# Side-chain swaps in an antibody Fv directed at HPr

The binder, an antibody Fv, covers a surface of the phosphocarrier protein HPr from Bacillota where helices meet neighbouring loops and strands. Every structure and binding effect described here is computed, not measured.

Target: MVEFTTTVGFEEGLHARPAAELVKVCQKALADIKIIKDDLEVNPKSILGILTLGAAHGDKIRILVNGSDENDVAKNLKAFFNK

Starting design: VH: QVQLPESGPRLVKPSETLSLTCSVSGEINSEDKDYWTWIRQHPGKGLEWIGNILKSGKAYYSPSLKTRLTISIDTSKNQFYLRLNSATAADTAVYYCARDLLLILNEDDPVFIMDVWGQGTTVTVSS VL: DIVMTQSPLSLPVTPGEPASISCRSSQSDEDNFESLLLDWYLQKPGQSPQLLIYLLSKRASGVPDRFSGSGSGTYFTLKISRVEAEDVGVYYCMQRFGYLLTFGQGTKVEIK

Predicted starting complex, target first:
């Protein structure tokens, strides 16, 4: 299992285009993924989960990745949030 | 059923701070994940979201009000508060508190619904 | 900034007839992935707003099945299949954009 914290750098937060792109990245993973903000845990393979999370620009989120491809998924997610 | 009475001064002078309290009839405990919300309605106009707060004290504000707005919470008193600095006549409105309830549709799909609203309190900003 | 625009702003109705209210987001279809997070509220005369519909089409507890919501992209509709006298008031759409909650300007439904 890989766990890391990142900051939402998107000016619009995790909604609109960034939310849709995040869903696509997560849906390609074999691993199970959880994203946590303020103790609310969501499945980022669900667009409803990401939108309900309501993460704004500058919010800290915690990401858990568990599965056979967890290292590649974590690498891709770190790149996603650092762009 | 949860009740959300609003209270505070009904008349505020220009440049002074508008301060309101929402009293939650139930308990805001350590397991609470709801957003405790302020909404206002100007005379003869529609609804405007002002901001909200989690029990942790994390608050989100409408961009149009952010520079003058503070929302705070005291879980030991089951109350949350609105402070709007430098009031003007444009802040005259009915102020509502509301619960934005975390609803779990299934184990993976959380959603928020604003299911409970206070009765509203009218605040007039006038000299 | 994102604006929700309702139409019509005033809707005189005859009891027993259908009614339809629309709500449109200023966000382009390409960018509005929050289309699912669309709620409808009714504020009856002298009352606080009450939730009618959430997640586009789900009726809140106690809401009669004559109310239905639908929509996609940036265009949303609330329908009342047979208007009753108790349905008068101002109807608001509300969409969530991240942490931001944005109401439409309201549609006043009244008996003509």
């Amino acid at each position: 299992m890989v766990e890391f914290t990142t900051t939402v750098g998107f000016e619009e937060g995790l909604h609109a285009r960034p939310a849709a792109e995040l869903v696509k990245v997560c849906q390609k993973a074999l691993a199970d993924i959880k994203i946590i903000k303020d103790d609310l845990e969501v499945n980022p393979k669900s667009i409803l989960g990401i939108l309900t999370l309501g993460a704004a620009h500058g919010d800290k989120i915690r990401i858990l990745v568990n599965g056979s491809d967890e290292n590649d998924v974590a690498k891709n997610l770190k790149a996603f949030f650092n762009k | 059923q949860v009740q959300l009475p609003e209270s505070g001064p009904r008349l505020v002078k220009p440049s002074e701070t508008l301060s309101l309290t929402c009293s939650v009839s139930g308990e805001i405990n350590s397991e609470d994940k709801d957003y405790w919300t302020w909404i206002r309605q100007h005379p003869g106009k529609g609804l405007e979201w002002i901001g909200n707060i989690l029990k942790s004290g994390k608050a989100y504000y409408s961009p149009s009000l952010k520079t003058r707005l503070t929302i705070s919470i005291d879980t030991s008193k089951n109350q949350f508060y609105l402070r709007l600095n430098s009031a003007t006549a444009a802040d005259t409105a009915v102020y509502y508190c509301a619960r934005d309830l975390l609803l779990i549709l299934n184990e993976d799909d959380p959603v928020f619904i604003m299911d409970v609203w206070g009765q509203g309190t009218t605040v007039t900003v006038s000299s | 900034d994102i604006v929700m625009t309702q139409s019509p702003l005033s809707l005189p109705v005859t009891p027993g007839e259908p009614a339809s209210i629309s709500c449109r987001s200023s966000q382009s279809d390409e960018d509005n992935f929050e289309s699912l997070l669309l709620d409808w509220y009714l504020q009856k005369p002298g009352q606080s707003p009450q939730l009618l519909i959430y997640l586009l089409s789900k009726r809140a507890s106690g809401v009669p099945d004559r109310f239905s919501g639908s929509g996609s992209g940036t265009y949303f509709t609330l329908k009342i299949s047979r208007v009753e006298a108790e349905d008068v008031g101002v109807y608001y759409c509300m969409q969530r954009f991240g942490y931001l909650l944005t109401f439409g300007q309201g549609t006043k439904v009244e008996i003509k």

Binder residues carry the prefix H: (heavy chain) or L: (light chain), and target residues carry none. Numbering is sequential along each chain. Each mutant is built on and compared with the template, the best design so far.

At the start, CDR-H3 lies against L40, S46, L48 and T52, while CDR-H1 and CDR-H2 reach K37, D38 and D59. The light chain covers H15, A16, A20, L48, L51 and A56.

## H:F112S and L:Q27Y

Predicted binding is reduced. H:F112, in CDR-H3, rests against L40 and T52, whereas serine only grazes T52. Position L:27 is marginal to A16 with either side chain, so the lost ring is the likelier cause. A new salt bridge from H:K55 to D39 does not compensate.

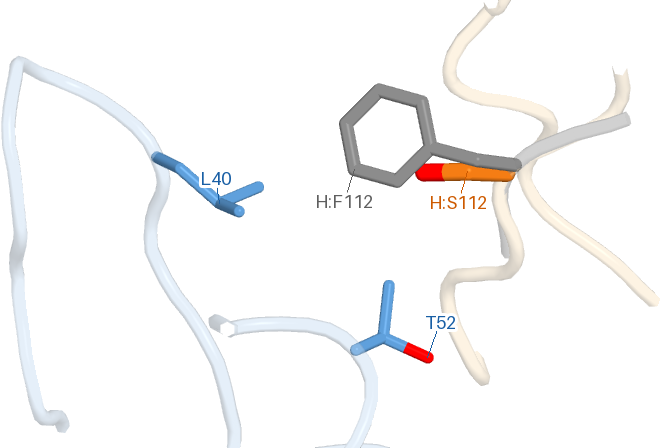
H:F112S near L40 and T52, with the old side chain gray, the new one orange and target residues blue. In every panel, a dashed line is a polar contact in that particular model; the discussion ignores those that don't recur across predictions.

## H:Y60W and L:F33L

The modelled interface deteriorates sharply, and the mutant cannot be placed reliably on HPr. In the template, H:Y60 of CDR-H2 hydrogen-bonds to K37 and D59, and L:F33 of CDR-L1 covers A16 and A20. Tryptophan lacks the hydroxyl and leucine the ring, but their effects cannot be separated here.

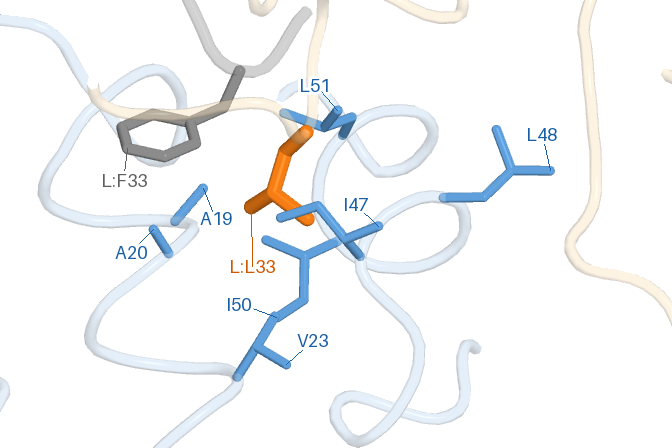
L:F33L near A20, I47 and L51, with the mutant laid onto the template's pose.

## H:F112Q and L:L37Y

This mutant is expected to be a weaker binder. L:Y37 extends the leucine's contact with L51 to L48 and T52 and hydrogen-bonds to T52. Glutamine at H:112, however, leaves L40 and hardly reaches T52, a loss that may outweigh those additions.

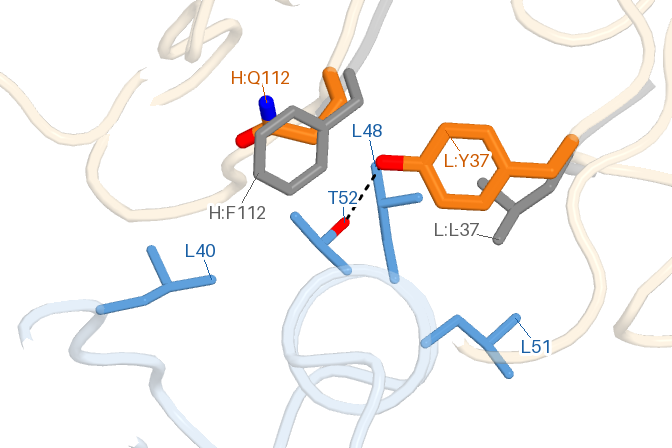
L:L37Y and H:F112Q beside L40, L48, L51 and T52.

## H:Y60W and L:G98D

Predicted binding is greatly reduced, with no dependable pose. The hydroxyl of H:Y60 is again removed, and a charge replaces a CDR-L3 glycine that skims H15 and G54. The recurrence casts suspicion on H:Y60W without isolating it.

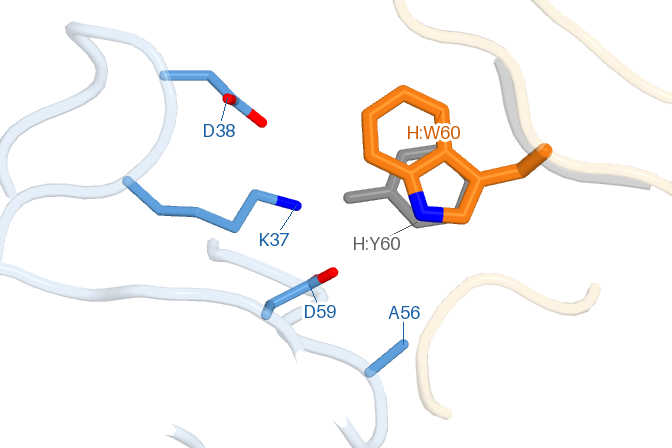
H:Y60W near K37, D38 and D59, with the mutant laid onto the template's pose.

## H:K33Y and L:F33G

The pair is predicted to diminish binding severely, and the pose becomes uncertain. H:K33, in CDR-H1, only brushes D39. Glycine at L:33 removes the side chain covering A16 and A20 and may loosen the loop, which seems the greater loss.

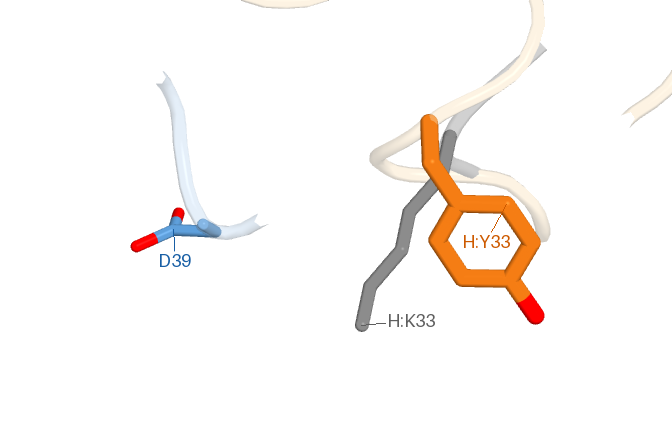
H:K33Y near D39, with the mutant laid onto the template's pose.

## H:Y60F and L:F33N

This mutant is far inferior by the score and has no trustworthy placement. Phenylalanine keeps the ring of H:Y60 but cannot make its hydrogen bonds, while asparagine brings a polar amide to a nonpolar patch. Either swap could be responsible.

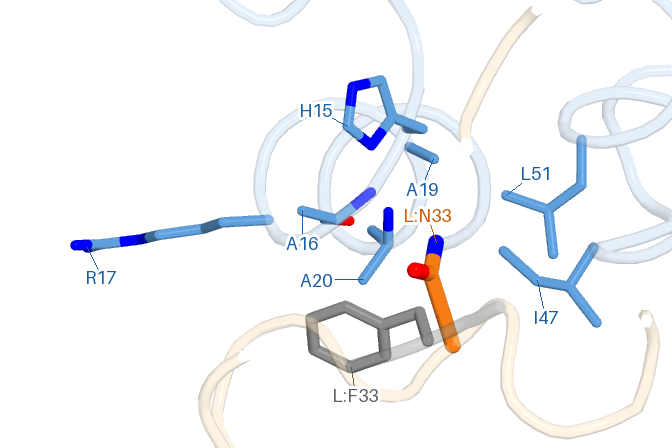
L:F33N near A16, A20, I47 and L51, with the mutant laid onto the template's pose.

## H:L102E and H:F112H

Predicted binding falls steeply, and no reliable pose emerges. Both original CDR-H3 side chains lie against L40. A carboxylate and a polar imidazole are probably poor partners for that leucine.

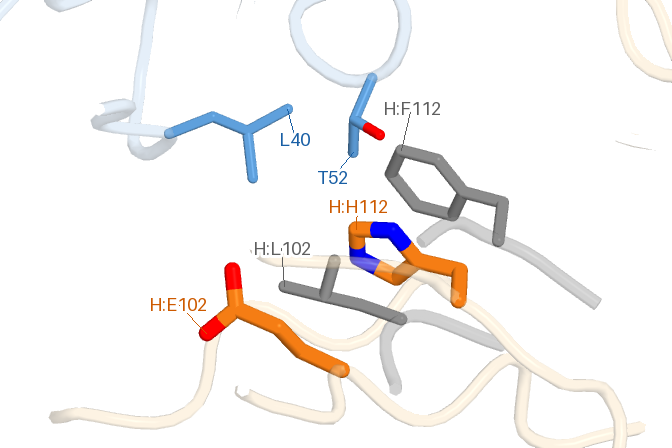
H:F112H and H:L102E beside L40 and T52.

## H:F112S and L:F33W

A weaker binder is expected. Serine again gives up L40 and most of the contact with T52. Tryptophan at L:33 shifts from A16 and A20 to I47, while L:F97 picks up A16. The light-chain rearrangement evidently does not offset what is lost.

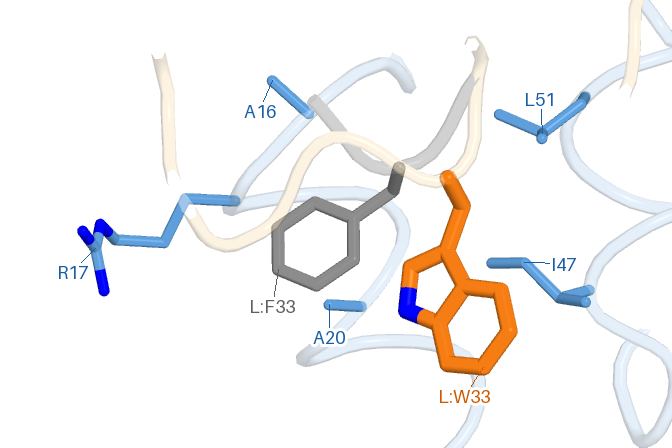
L:F33W among A16, A20, I47 and L51.

## H:L102V and L:F33L

Predicted binding is essentially unchanged, and the template stays. The shorter valine scarcely reaches L40, but H:V111 gains contact with L48. Leucine at L:33 keeps A20 and trades A16 for I47. Its tolerance here suggests that H:Y60W drove the earlier decline of H:Y60W with L:F33L.

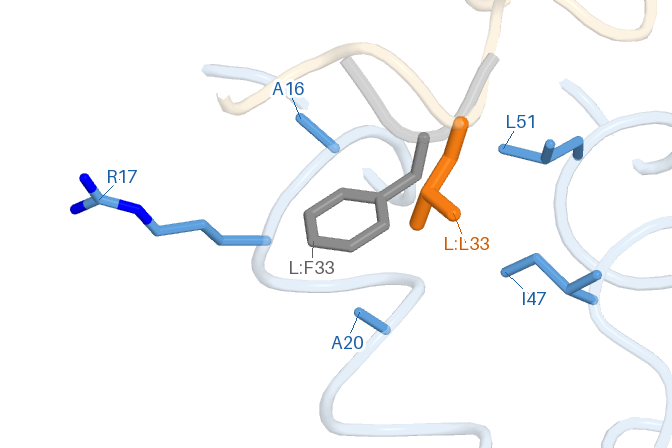
L:F33L among A16, A20, I47 and L51.

## L:D31Y and L:S35A

The modelled interface improves greatly, and this mutant becomes the template. In CDR-L1, L:D31 only skirts A16 and R17, whereas tyrosine lies against both and against A20. Its ring plausibly suits the alanines and the aliphatic stem of the arginine. Position L:35 has no steady contact before or after, though an indirect contribution remains possible.

L:F33 also gains A19, and the L:G98 backbone hydrogen-bonds to H15. The hydrogen bonds from H:Y35 and H:Y60 to K37 disappear, as does the salt bridge from H:K58 to D59, so these appear dispensable.

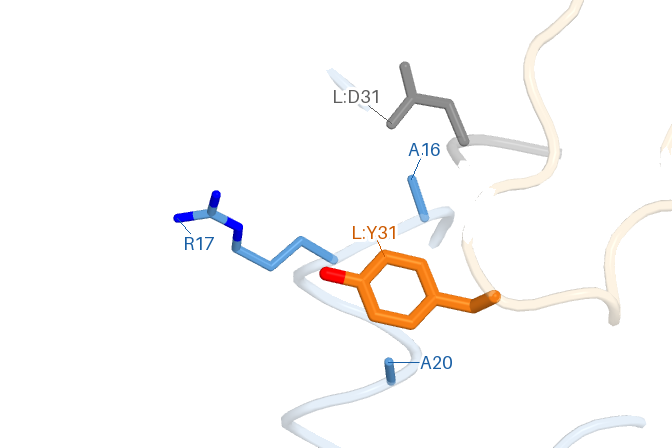
L:D31Y beside A16, R17 and A20, with the old binder laid onto the new pose.

## L:N32G and L:G98L

These swaps are predicted to boost binding, and both pass into the template. Leucine at L:98 exchanges the backbone hydrogen bond to H15 for nonpolar contact with G54 and A56. Position L:32 stays out of steady contact, although glycine may let CDR-L1 settle differently. L:L36 gains L51, and L:E34 loses its hydrogen bonds to H15 and the A16 backbone. Added packing seems to outweigh the polar losses.

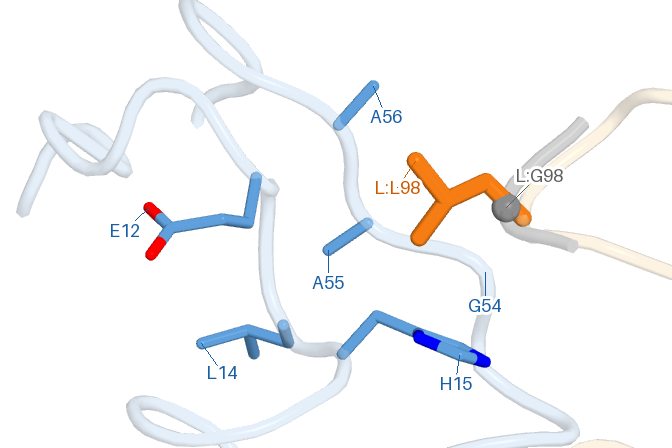
L:G98L near H15, G54 and A56.

## H:F112L and L:F33P

The mutant is expected to be a much weaker binder. Leucine at H:112, though hydrophobic, loses L40 and only grazes T52. L:F33 spans A16, A19, A20, I47 and L51 in this template, and proline retains just I47 and L51. L:Y31 also loses R17 and L:L36 loses L51, which suggests a distorted CDR-L1.

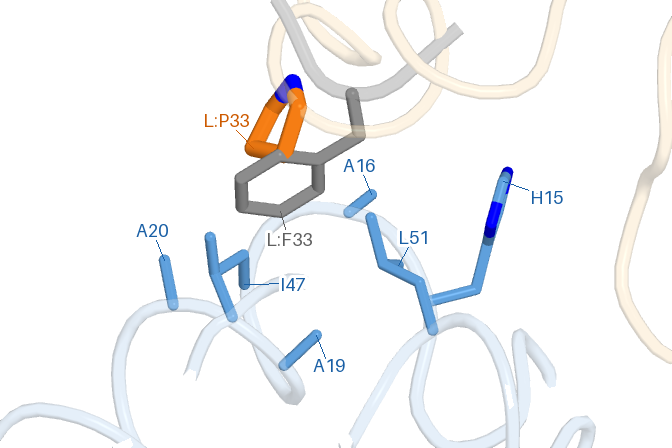
L:F33P near A16, A19, A20, I47 and L51.

## L:Y31T and L:L98I

Predicted binding is reduced. Threonine keeps A16 but gives up R17 and A20, while isoleucine keeps G54 and A56 and adds H15. L:F33 loses A16 and L51, and L:L36 loses L51. New contacts do not compensate: an L:E30 salt bridge to R17, an L:E34 hydrogen bond to H15, and H:P110 against G49. The missing tyrosine is the likelier cause.

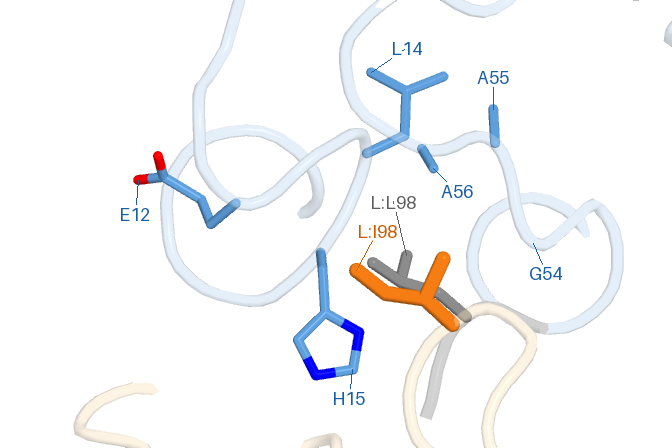
L:L98I near H15, G54 and A56.

## H:L105N and H:F112H

The modelled interface deteriorates markedly. Asparagine forfeits the faint contact of H:L105 with L48, and histidine sits only loosely against L40 and T52. H:P110 also loses V42, and L:L36 loses L51. A polar ring appears unable to stand in for phenylalanine, though H:L105N may share the cost.

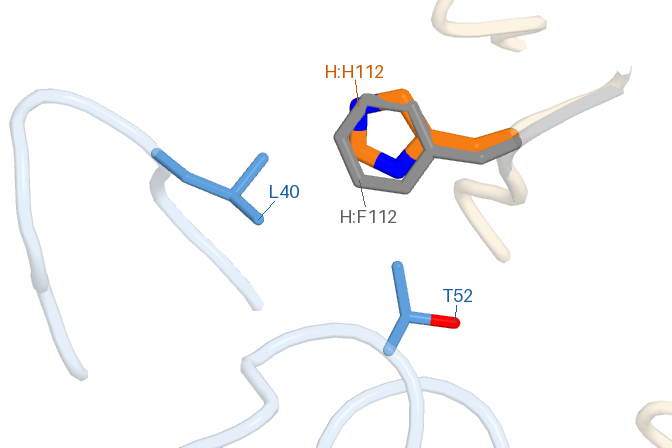
H:F112H beside L40 and T52.

## H:K58A and H:V111W

By the score, this mutant is far inferior. Tryptophan extends the valine's contact with L48 to L51 and T52, and alanine sits closer against D38 than lysine does. H:S56 gains hydrogen bonds to D39, and H:P110 gains G49. However, H:L54 loses D38, H:P110 loses V42 and L:L36 loses L51. The bulky indole may displace its neighbours, but the contacts do not clearly explain so large a decline.

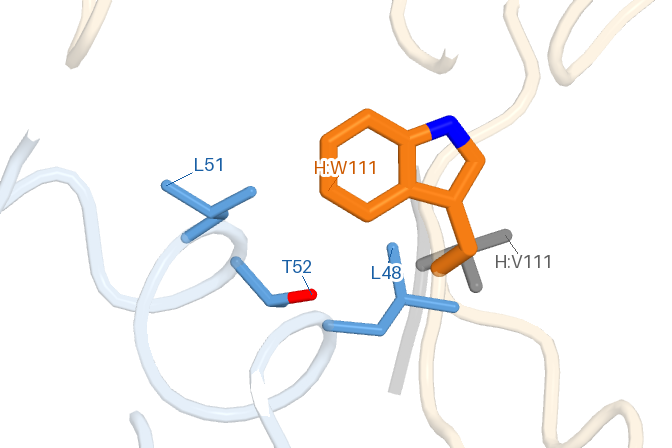
H:V111W beside L48, L51 and T52.

## The final design

The best design carries L:D31Y, L:N32G, L:S35A and L:G98L, with the heavy chain unaltered. Its interface is modelled with confidence, and its predicted binding is greatly improved over the start.

Final design: VH: QVQLPESGPRLVKPSETLSLTCSVSGEINSEDKDYWTWIRQHPGKGLEWIGNILKSGKAYYSPSLKTRLTISIDTSKNQFYLRLNSATAADTAVYYCARDLLLILNEDDPVFIMDVWGQGTTVTVSS VL: DIVMTQSPLSLPVTPGEPASISCRSSQSDEYGFEALLLDWYLQKPGQSPQLLIYLLSKRASGVPDRFSGSGSGTYFTLKISRVEAEDVGVYYCMQRFLYLLTFGQGTKVEIK

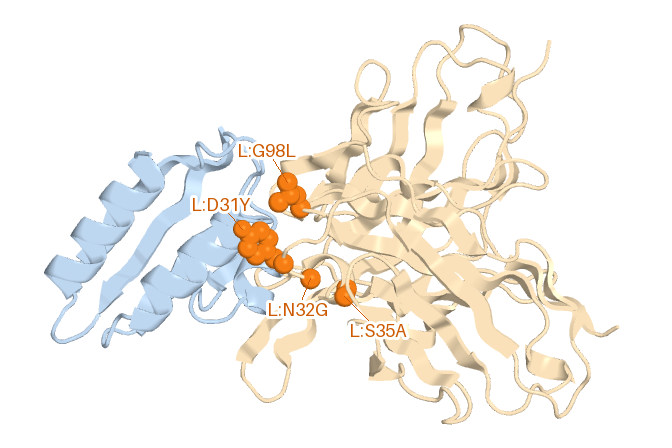
The final complex, with HPr pale blue, the binder pale orange and side chains that differ from the start as orange spheres.

## What HPr wants from a binder

The predictions favor broad nonpolar coverage, with the caveat that every swap is assessed as part of a pair. In CDR-L1, they favor tyrosine at L:31 over A16, R17 and A20, and a sizeable hydrophobic side chain at L:33, where phenylalanine serves and leucine is tolerated in the starting context. Leucine at L:98 suits G54 and A56, beside L:F97 at H15 and L:Y99 at A56. L:L36, L:L37 and L:L55 cover L51 and L48.

In the heavy chain, they favor phenylalanine at H:112 and an aliphatic residue at H:102 against L40. H:P110 and H:V111 extend the coverage to V42, T52 and L48. H:D109 hydrogen-bonds to S46, and H:Y60, which ends up hydrogen-bonded to D38, is best kept.

The predictions argue against replacing H:F112, placing polar side chains against L40, putting glycine, proline or asparagine at L:33, and shrinking L:Y31. Tryptophan at H:111 is also suspect. Extra hydrogen bonds and salt bridges do not rescue any mutant that gives up the main nonpolar contacts.